Mutations in a nanobody against a pilus assembly transmembrane protein

The target is a pilus assembly transmembrane protein from the Rhizobium/Agrobacterium group, possibly one domain of it: MTPSFSAKMPRPNAPETIDLEFAVENALAIAEDIDGPDVFVTADGPKIVLSGWLATEEEIDRAGKIAATICGIARVDNQIVRG

The starting nanobody, numbered sequentially rather than by an antibody scheme: EVQLVESGGGTVQPGGSLRLSCEVSGTILMIIGSGWDRQAPGKQRELVATISMRGRITYADSVKGRFAISRDKDKNTVYLEMNNLKPEDTAVYYCDVEYIDLTDFSRLHSWGQGTQVTVSS

Backbone model:
Amino acid sequence: MTPSFSAKMPRPNAPETIDLEFAVENALAIAEDIDGPDVFVTADGPKIVLSGWLATEEEIDRAGKIAATICGIARVDNQIVRG
Amino acid sequence: EVQLVESGGGTVQPGGSLRLSCEVSGTILMIIGSGWDRQAPGKQRELVATISMRGRITYADSVKGRFAISRDKDKNTVYLEMNNLKPEDTAVYYCDVEYIDLTDFSRLHSWGQGTQVTVSS
């Protein structure tokens, strides 16, 4: 079996070929430490907006960090409120 | 980590067709995009086609109308149907994926060993 190669950076010269809001939605739904049903992910121009409600500041921060890891921190607008 | 197994390359005459396949496997990952790159001798690696999680497709101008990318999400397999092949299409073709490692949510890019496509008269 021939080994595969991996890199941490996105593919060079990749356009907006990835549906980032859908990727973030699915990542948050899988995250064990977040109760995802009350969190919503939407695109607002170049930004990915997180909205809705989570029980703790720790969950809110975690949701924001997951999104930032996928999209880049400059593209994330974390509007989730404690509720 | 992800493993990619490419197949379907070979030698064909100009105007011929080939279908490349790439079977993608791995544990604890979420594939967010797939595609094909190619590298001809003495040239830089170039993007050929991409397909996103939701099925959004792009093509390089040089292959538009001749190549078709698709996937079978049940088998985690990505295909490239190449029609009306030209000598300029001679290259090593690489299957390429972007994914999320679900253990730490890092975004990663992996590619296979490549499969040779040769178009000669």
């Amino acid at each position: 079996m021939t080994p595969s190669f991996s890199a941490k950076m996105p593919r060079p010269n990749a356009p907006e070929t990835i549906d980032l809001e859908f990727a973030v939605e699915n990542a948050l739904a899988i995250a064990e430490d977040i109760d995802g049903p009350d969190v919503f992910v939407t695109a607002d121009g170049p930004k990915i907006v997180l909205s809705g409600w989570l029980a703790t500041e720790e969950e809110i921060d975690r949701a924001g960090k997951i999104a930032a890891t996928i999209c880049g921190i400059a593209r994330v607008d974390n509007q989730i409120v404690r509720g | 980590e992800v493993q990619l197994v490419e197949s379907g390359g070979g030698t064909v005459q100009p105007g011929g067709s080939l279908r490349l396949s790439c079977e993608v496997s791995g544990t604890i990952l979420m594939i967010i995009g797939s595609g094909w790159d190619r590298q001809a001798p003495g040239k830089q690696r170039e993007l050929v086609a991409t397909i996103s999680m939701r099925g959004r497709i792009t093509y390089a101008d040089s292959v538009k109308g001749r190549f078709a990318i698709s996937r079978d999400k049940d088998k985690n397999t990505v295909y490239l149907e190449m029609n009306n092949l030209k000598p300029e299409d001679t290259a090593v073709y690489y299957c390429d994926v972007e994914y999320i490692d679900l253990t730490d949510f890092s975004r990663l890019h992996s590619w296979g060993q490549g499969t040779q496509v040769t178009v000669s008269s």

All structures and outcomes here are computed predictions, and none comes from an experiment.

The first candidate has isoleucine in place of Met53, aspartate in place of Glu98, valine in place of Ile100 and tyrosine in place of His109. It ranks better than the start and becomes the reference on which further mutations are made. In CDR2, Ile53 keeps target Phe22 and Ala23 and trades Asn26 for Asp19. In CDR3, Asp98 leaves target Ile18 to graze Arg11 and Pro15, while Val100 still meets target Ile70. Tyr109 adds target Met9 but lacks the earlier backbone hydrogen bond to Ala7. No single mutation can be credited.

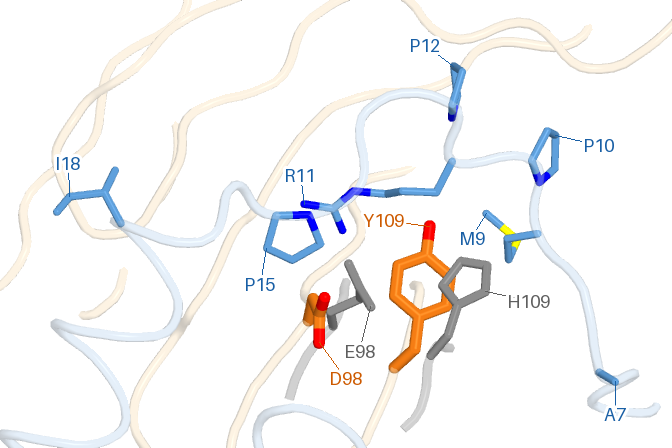
Tyrosine in place of His109 and aspartate in place of Glu98 near target Met9, Arg11 and Ile18, with old side chains gray, new ones orange and target residues blue. Dashes in these pictures mark polar contacts in a single prediction; the text goes by what most predictions agree on, which may be fewer bonds.

With asparagine in place of Gly33, glutamine in place of Val97, tyrosine in place of Asp98 and phenylalanine in place of Tyr109, the nanobody ranks worse. Asn33 hydrogen bonds to target Asn13, and Tyr98 lies along Asn13 to Pro15. These gains may be outweighed in CDR2, which loses some contact with target Glu16 and Asp19.

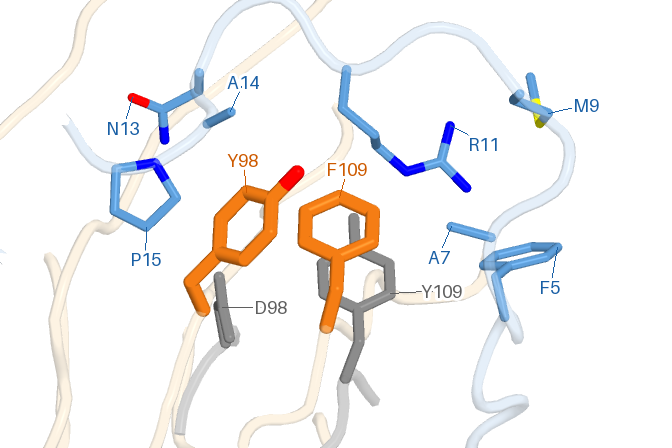
Phenylalanine in place of Tyr109 and tyrosine in place of Asp98, near target Arg11, Asn13 and Pro15.

Glutamate in place of Ile53, asparagine in place of Thr58 and isoleucine in place of Val97 are disfavored by the calculation. Glu53 retains only target Phe22, and Asn58 loses the hydrogen bond to target Asn13. A carboxylate probably suits this partly hydrophobic patch poorly, especially near target Asp19.

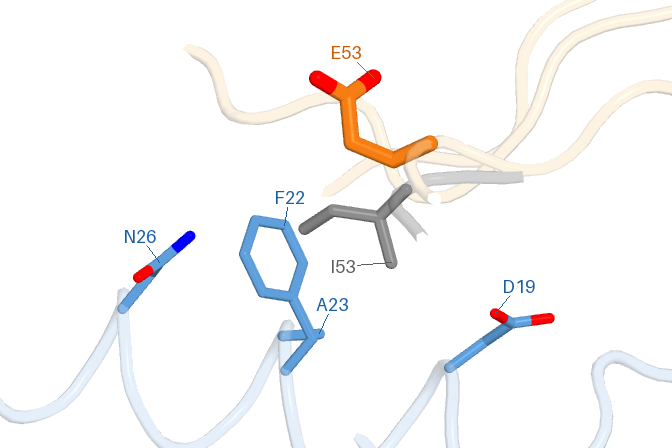
Glutamate in place of Ile53, with target Asp19, Phe22 and Ala23.

A candidate with leucine in place of Ile32, serine in place of Gly33, phenylalanine in place of Arg54 and threonine in place of Arg56 ranks far worse. The nanobody shifts, and Arg56's salt bridges to target Glu16 and Asp19 disappear. Perhaps more important, binder Ser52 and Ile53 also let go of Asp19.

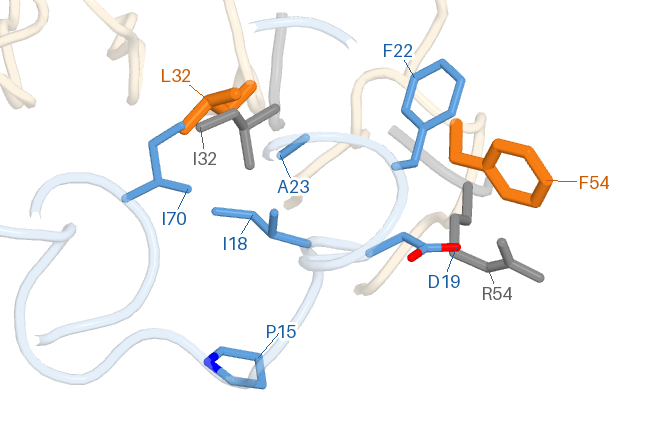
Phenylalanine in place of Arg54 and leucine in place of Ile32, near target Ile18, Asp19 and Phe22.

Leucine in place of Val97, lysine in place of Ser106 and tryptophan in place of Tyr109 together rank worse. Trp109 makes a backbone hydrogen bond with target Ala7, but Lys106 puts a positive charge near target Lys8, a plausible source of repulsion.

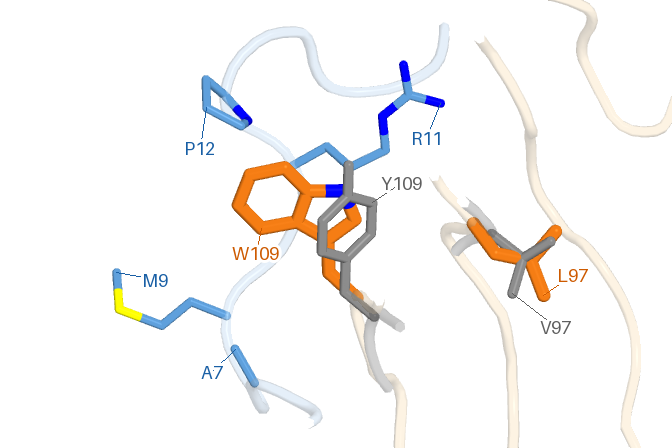
Tryptophan in place of Tyr109 and leucine in place of Val97, with target Ala7, Arg11 and Pro12.

Lysine in place of both Ile32 and Thr50, with phenylalanine in place of Tyr109, is strongly disfavored. No reliable binding arrangement emerges. In the reference, Ile32 rests against target Pro15 and Ala23, nonpolar surroundings that are likely to suit lysine poorly.

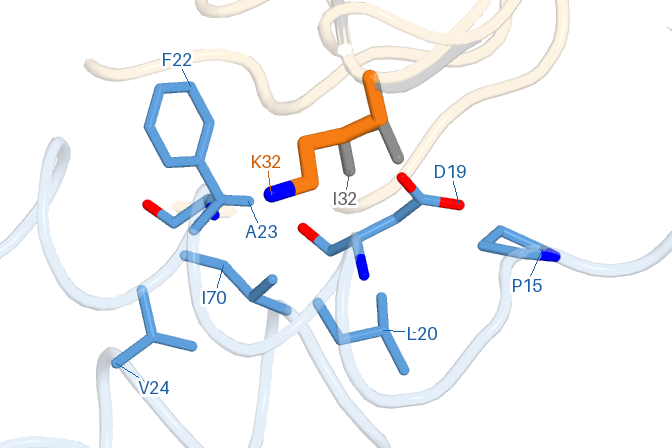
Lysine in place of Ile32, overlaid on the reference pose near target Pro15, Leu20 and Ala23.

The next candidate carries valine in place of Asp96, methionine in place of Asp98 and arginine in place of Phe105, and ranks far worse. Its placement is uncertain. It gives up Asp96's salt bridge to target Arg11 and the ring that covers target Ala27, Ala31 and Ile66, and either loss could matter.

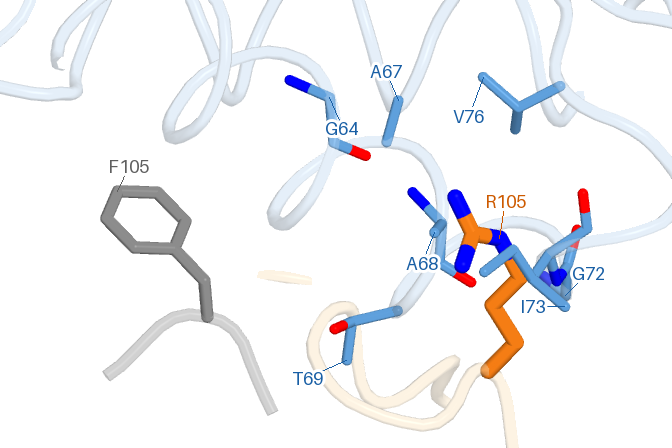
Arginine in place of Phe105, overlaid on the reference pose with target Ala68, Thr69 and Ile73.

Asparagine in place of Asp98, glycine in place of Ser106 and leucine in place of Arg107 are heavily disfavored. Asn98 hydrogen bonds to target Arg11 but no longer offers an opposite charge. Leu107 still touches target Ile70 but cannot bond to its backbone as arginine does, which may loosen CDR3.

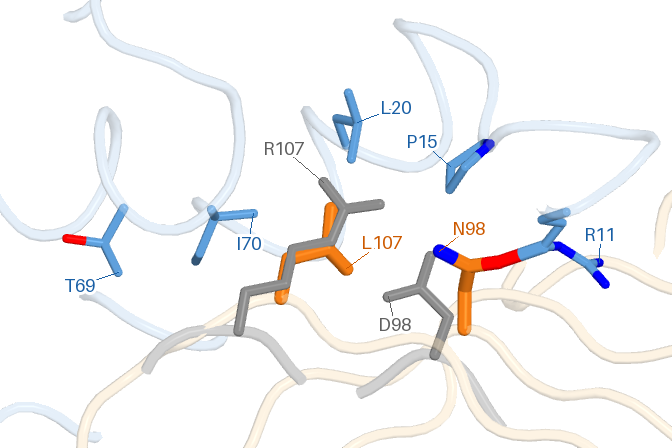
Leucine in place of Arg107 and asparagine in place of Asp98, near target Arg11, Pro15 and Ile70.

With arginine in place of Met30, isoleucine in place of Arg56 and histidine in place of Tyr109, the design ranks far worse. The complex is too uncertain to show new contacts. One possible cause is the charge introduced where Met30 lies against target Ala23 and Asn26.

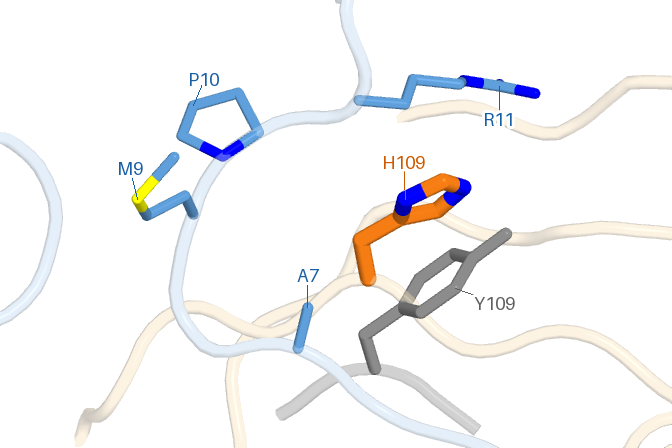
Histidine in place of Tyr109, with target Ala7, Met9 and Arg11.

Phenylalanine in place of Ile53, asparagine in place of Thr58 and tryptophan in place of Leu102 rank far worse. Phe53 reaches only target Phe22, Trp102 just brushes target Ile30, and Asn58 drops the bond to target Asn13. The aromatic rings seem to fit this helix less well than the smaller aliphatic side chains.

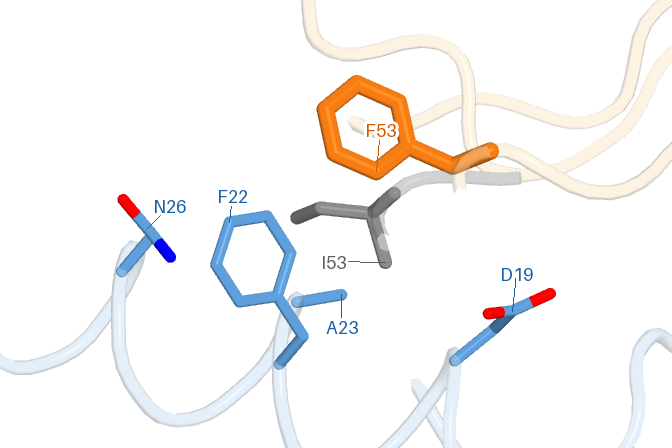
Phenylalanine in place of Ile53, near target Asp19, Phe22 and Ala23.

A candidate with tryptophan in place of Ile32, serine in place of Asp98 and leucine in place of Phe105 ranks about level with the reference and is not kept. The nanobody repositions, setting Trp32 along target Asn13 to Pro15 and Leu105 against target Lys65 and Ile66. New CDR1 contacts may offset losses such as Ser52's hydrogen bond to target Asp19.

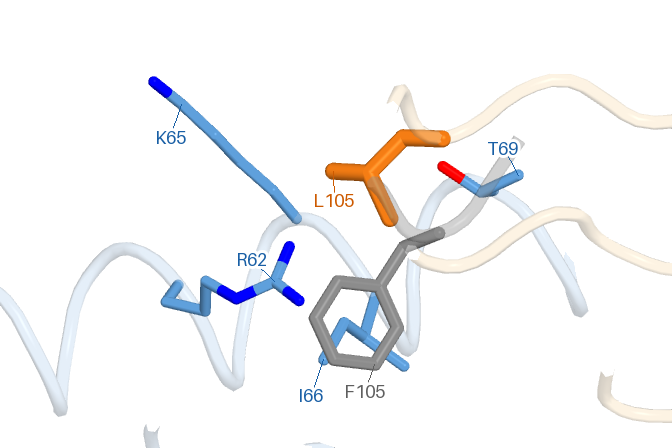
Leucine in place of Phe105 near target Lys65 and Ile66, with the reference overlaid on the new pose.

Asparagine in place of Ser34, phenylalanine in place of Arg54 and glutamate in place of Asp98 are strongly disfavored by the calculation. Without a dependable structure, the cause stays open. Arg54 normally lies over target Ile18, Asp19 and Phe22, where its charge may complement the aspartate.

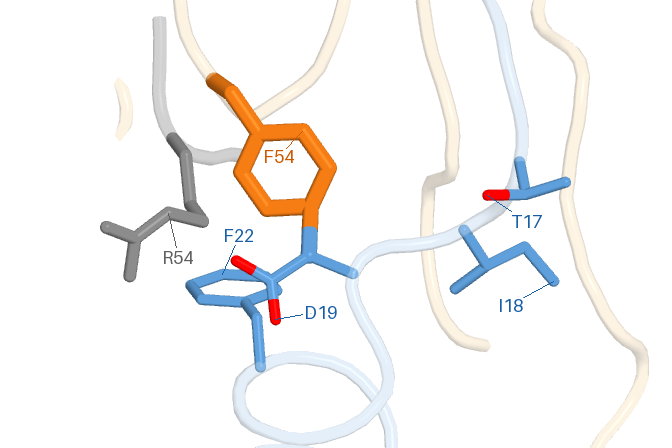
Phenylalanine in place of Arg54, with target Ile18, Asp19 and Phe22.

Combining serine in place of Gly33, phenylalanine in place of Ile53, alanine in place of Thr58 and methionine in place of Val100 ranks far worse. The nanobody cannot be placed with confidence. Phe53 again accompanies a large drop, though the longer Met100 could also disturb packing at target Ile70.

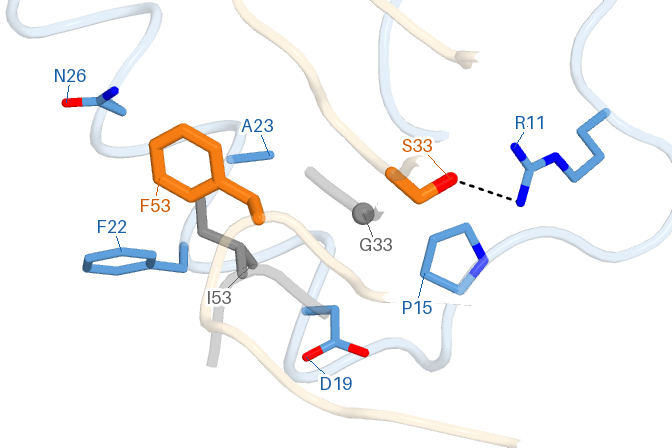
Phenylalanine in place of Ile53 and serine in place of Gly33, near target Arg11, Pro15 and Phe22.

With leucine in place of Gly33, alanine in place of Ser34 and serine in place of Arg56, the candidate ranks better and becomes the new reference. Leu33 settles against target Arg11 and Pro15, where glycine makes almost no contact, and Ala34 stays marginal. Ser56 gives up the salt bridges to target Glu16 and Asp19, so they are dispensable here. The leucine's packing is a likely source of the gain, but it is not tested alone.

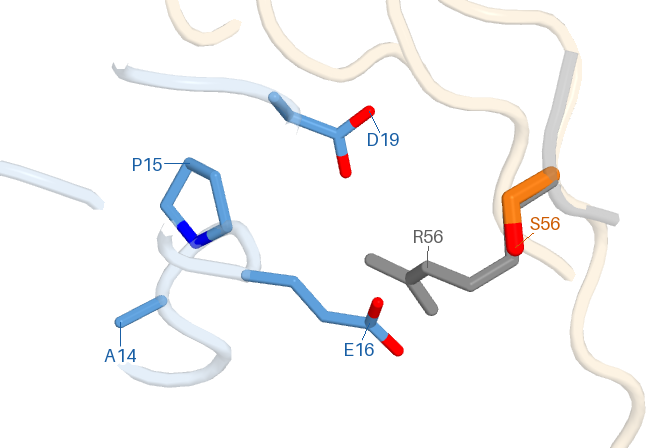
Serine in place of Arg56, with target Pro15, Glu16 and Asp19.

Isoleucine in place of Met30, glycine in place of Leu33, methionine in place of Ile53 and histidine in place of Tyr109 rank far worse. Gly33 forfeits the leucine's packing, and neither Ile30 nor Met53 reaches target Ala23. The nanobody also moves and loses hydrogen bonds to target Ser4 and Ser6, suggesting a cost spread across the interface.

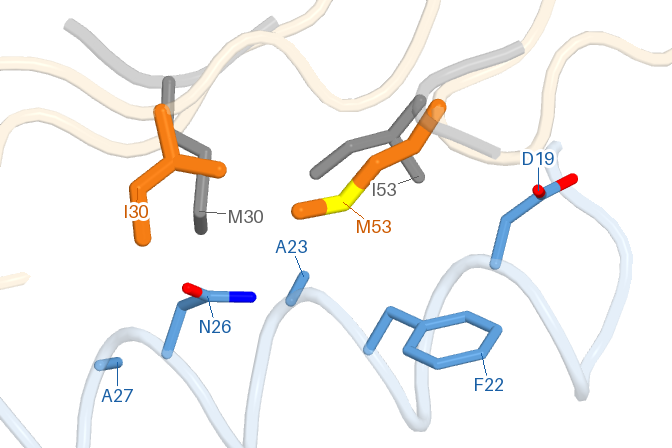
Methionine in place of Ile53 and isoleucine in place of Met30, near target Phe22, Ala23 and Asn26.

Arginine in place of Ala34, glycine in place of Arg54 and threonine in place of Asp98 are heavily disfavored. No trustworthy pose results. Gly54 has no side chain to cover target Ile18 and Phe22, and the other mutations add a positive charge and remove a negative one near target Arg11, which may repel it.

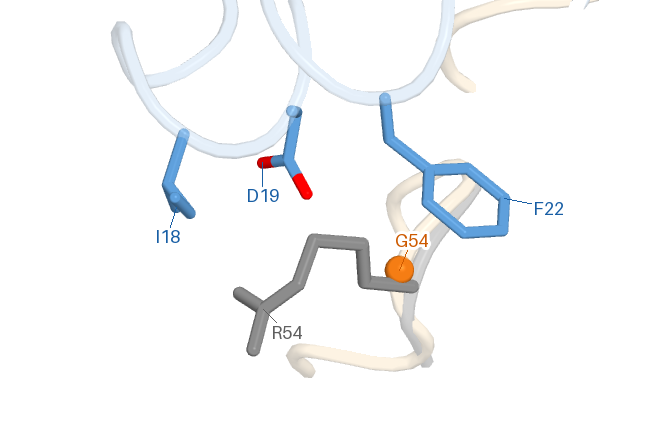
Glycine in place of Arg54, overlaid on the reference pose with target Ile18, Asp19 and Phe22.

The best design carries Leu33, Ala34, Ile53, Ser56, Asp98, Val100 and Tyr109. It ranks far better than the start, and its interface is confidently predicted.

Its sequence: EVQLVESGGGTVQPGGSLRLSCEVSGTILMIILAGWDRQAPGKQRELVATISIRGSITYADSVKGRFAISRDKDKNTVYLEMNNLKPEDTAVYYCDVDYVDLTDFSRLYSWGQGTQVTVSS

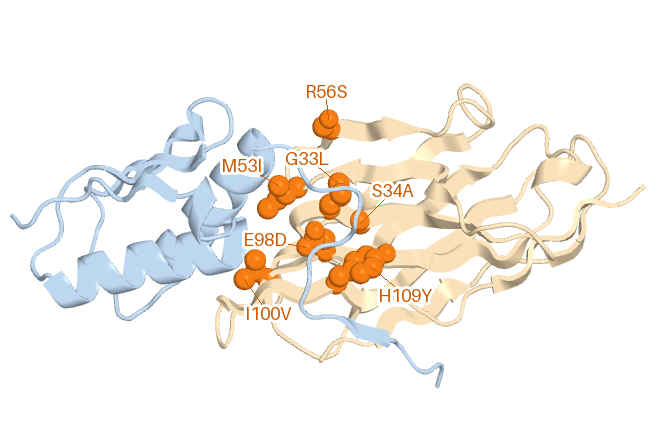
The whole complex, with the target pale blue, the nanobody pale orange and the mutated side chains as orange spheres.

The predictions favor a binder that holds the target's N-terminal strand, the following loop and the helices together. Binder Tyr109 and Trp111 pair through their backbones with target Ala7 and Phe5. Target Arg11 takes salt bridges from binder Asp37 and Asp96, with Asp98 nearby and hydrophobic Leu33 against it. The helices are covered by nonpolar side chains at binder positions 30, 32, 53, 100, 102 and 105. Binder Ser52 hydrogen bonds to target Asp19, Arg54 lies over that same residue, and binder Arg107 bonds to the backbone of target Ile70. Position 56 can be small and neutral.

The calculation disfavors candidates that put charges at binder positions 30, 32, 53 or 105, large rings at 53 or 102, or added positive charge near target Lys8 or Arg11, as well as those that replace binder Arg54 or Arg107. Because every candidate combines several mutations, these preferences for single positions remain inferences.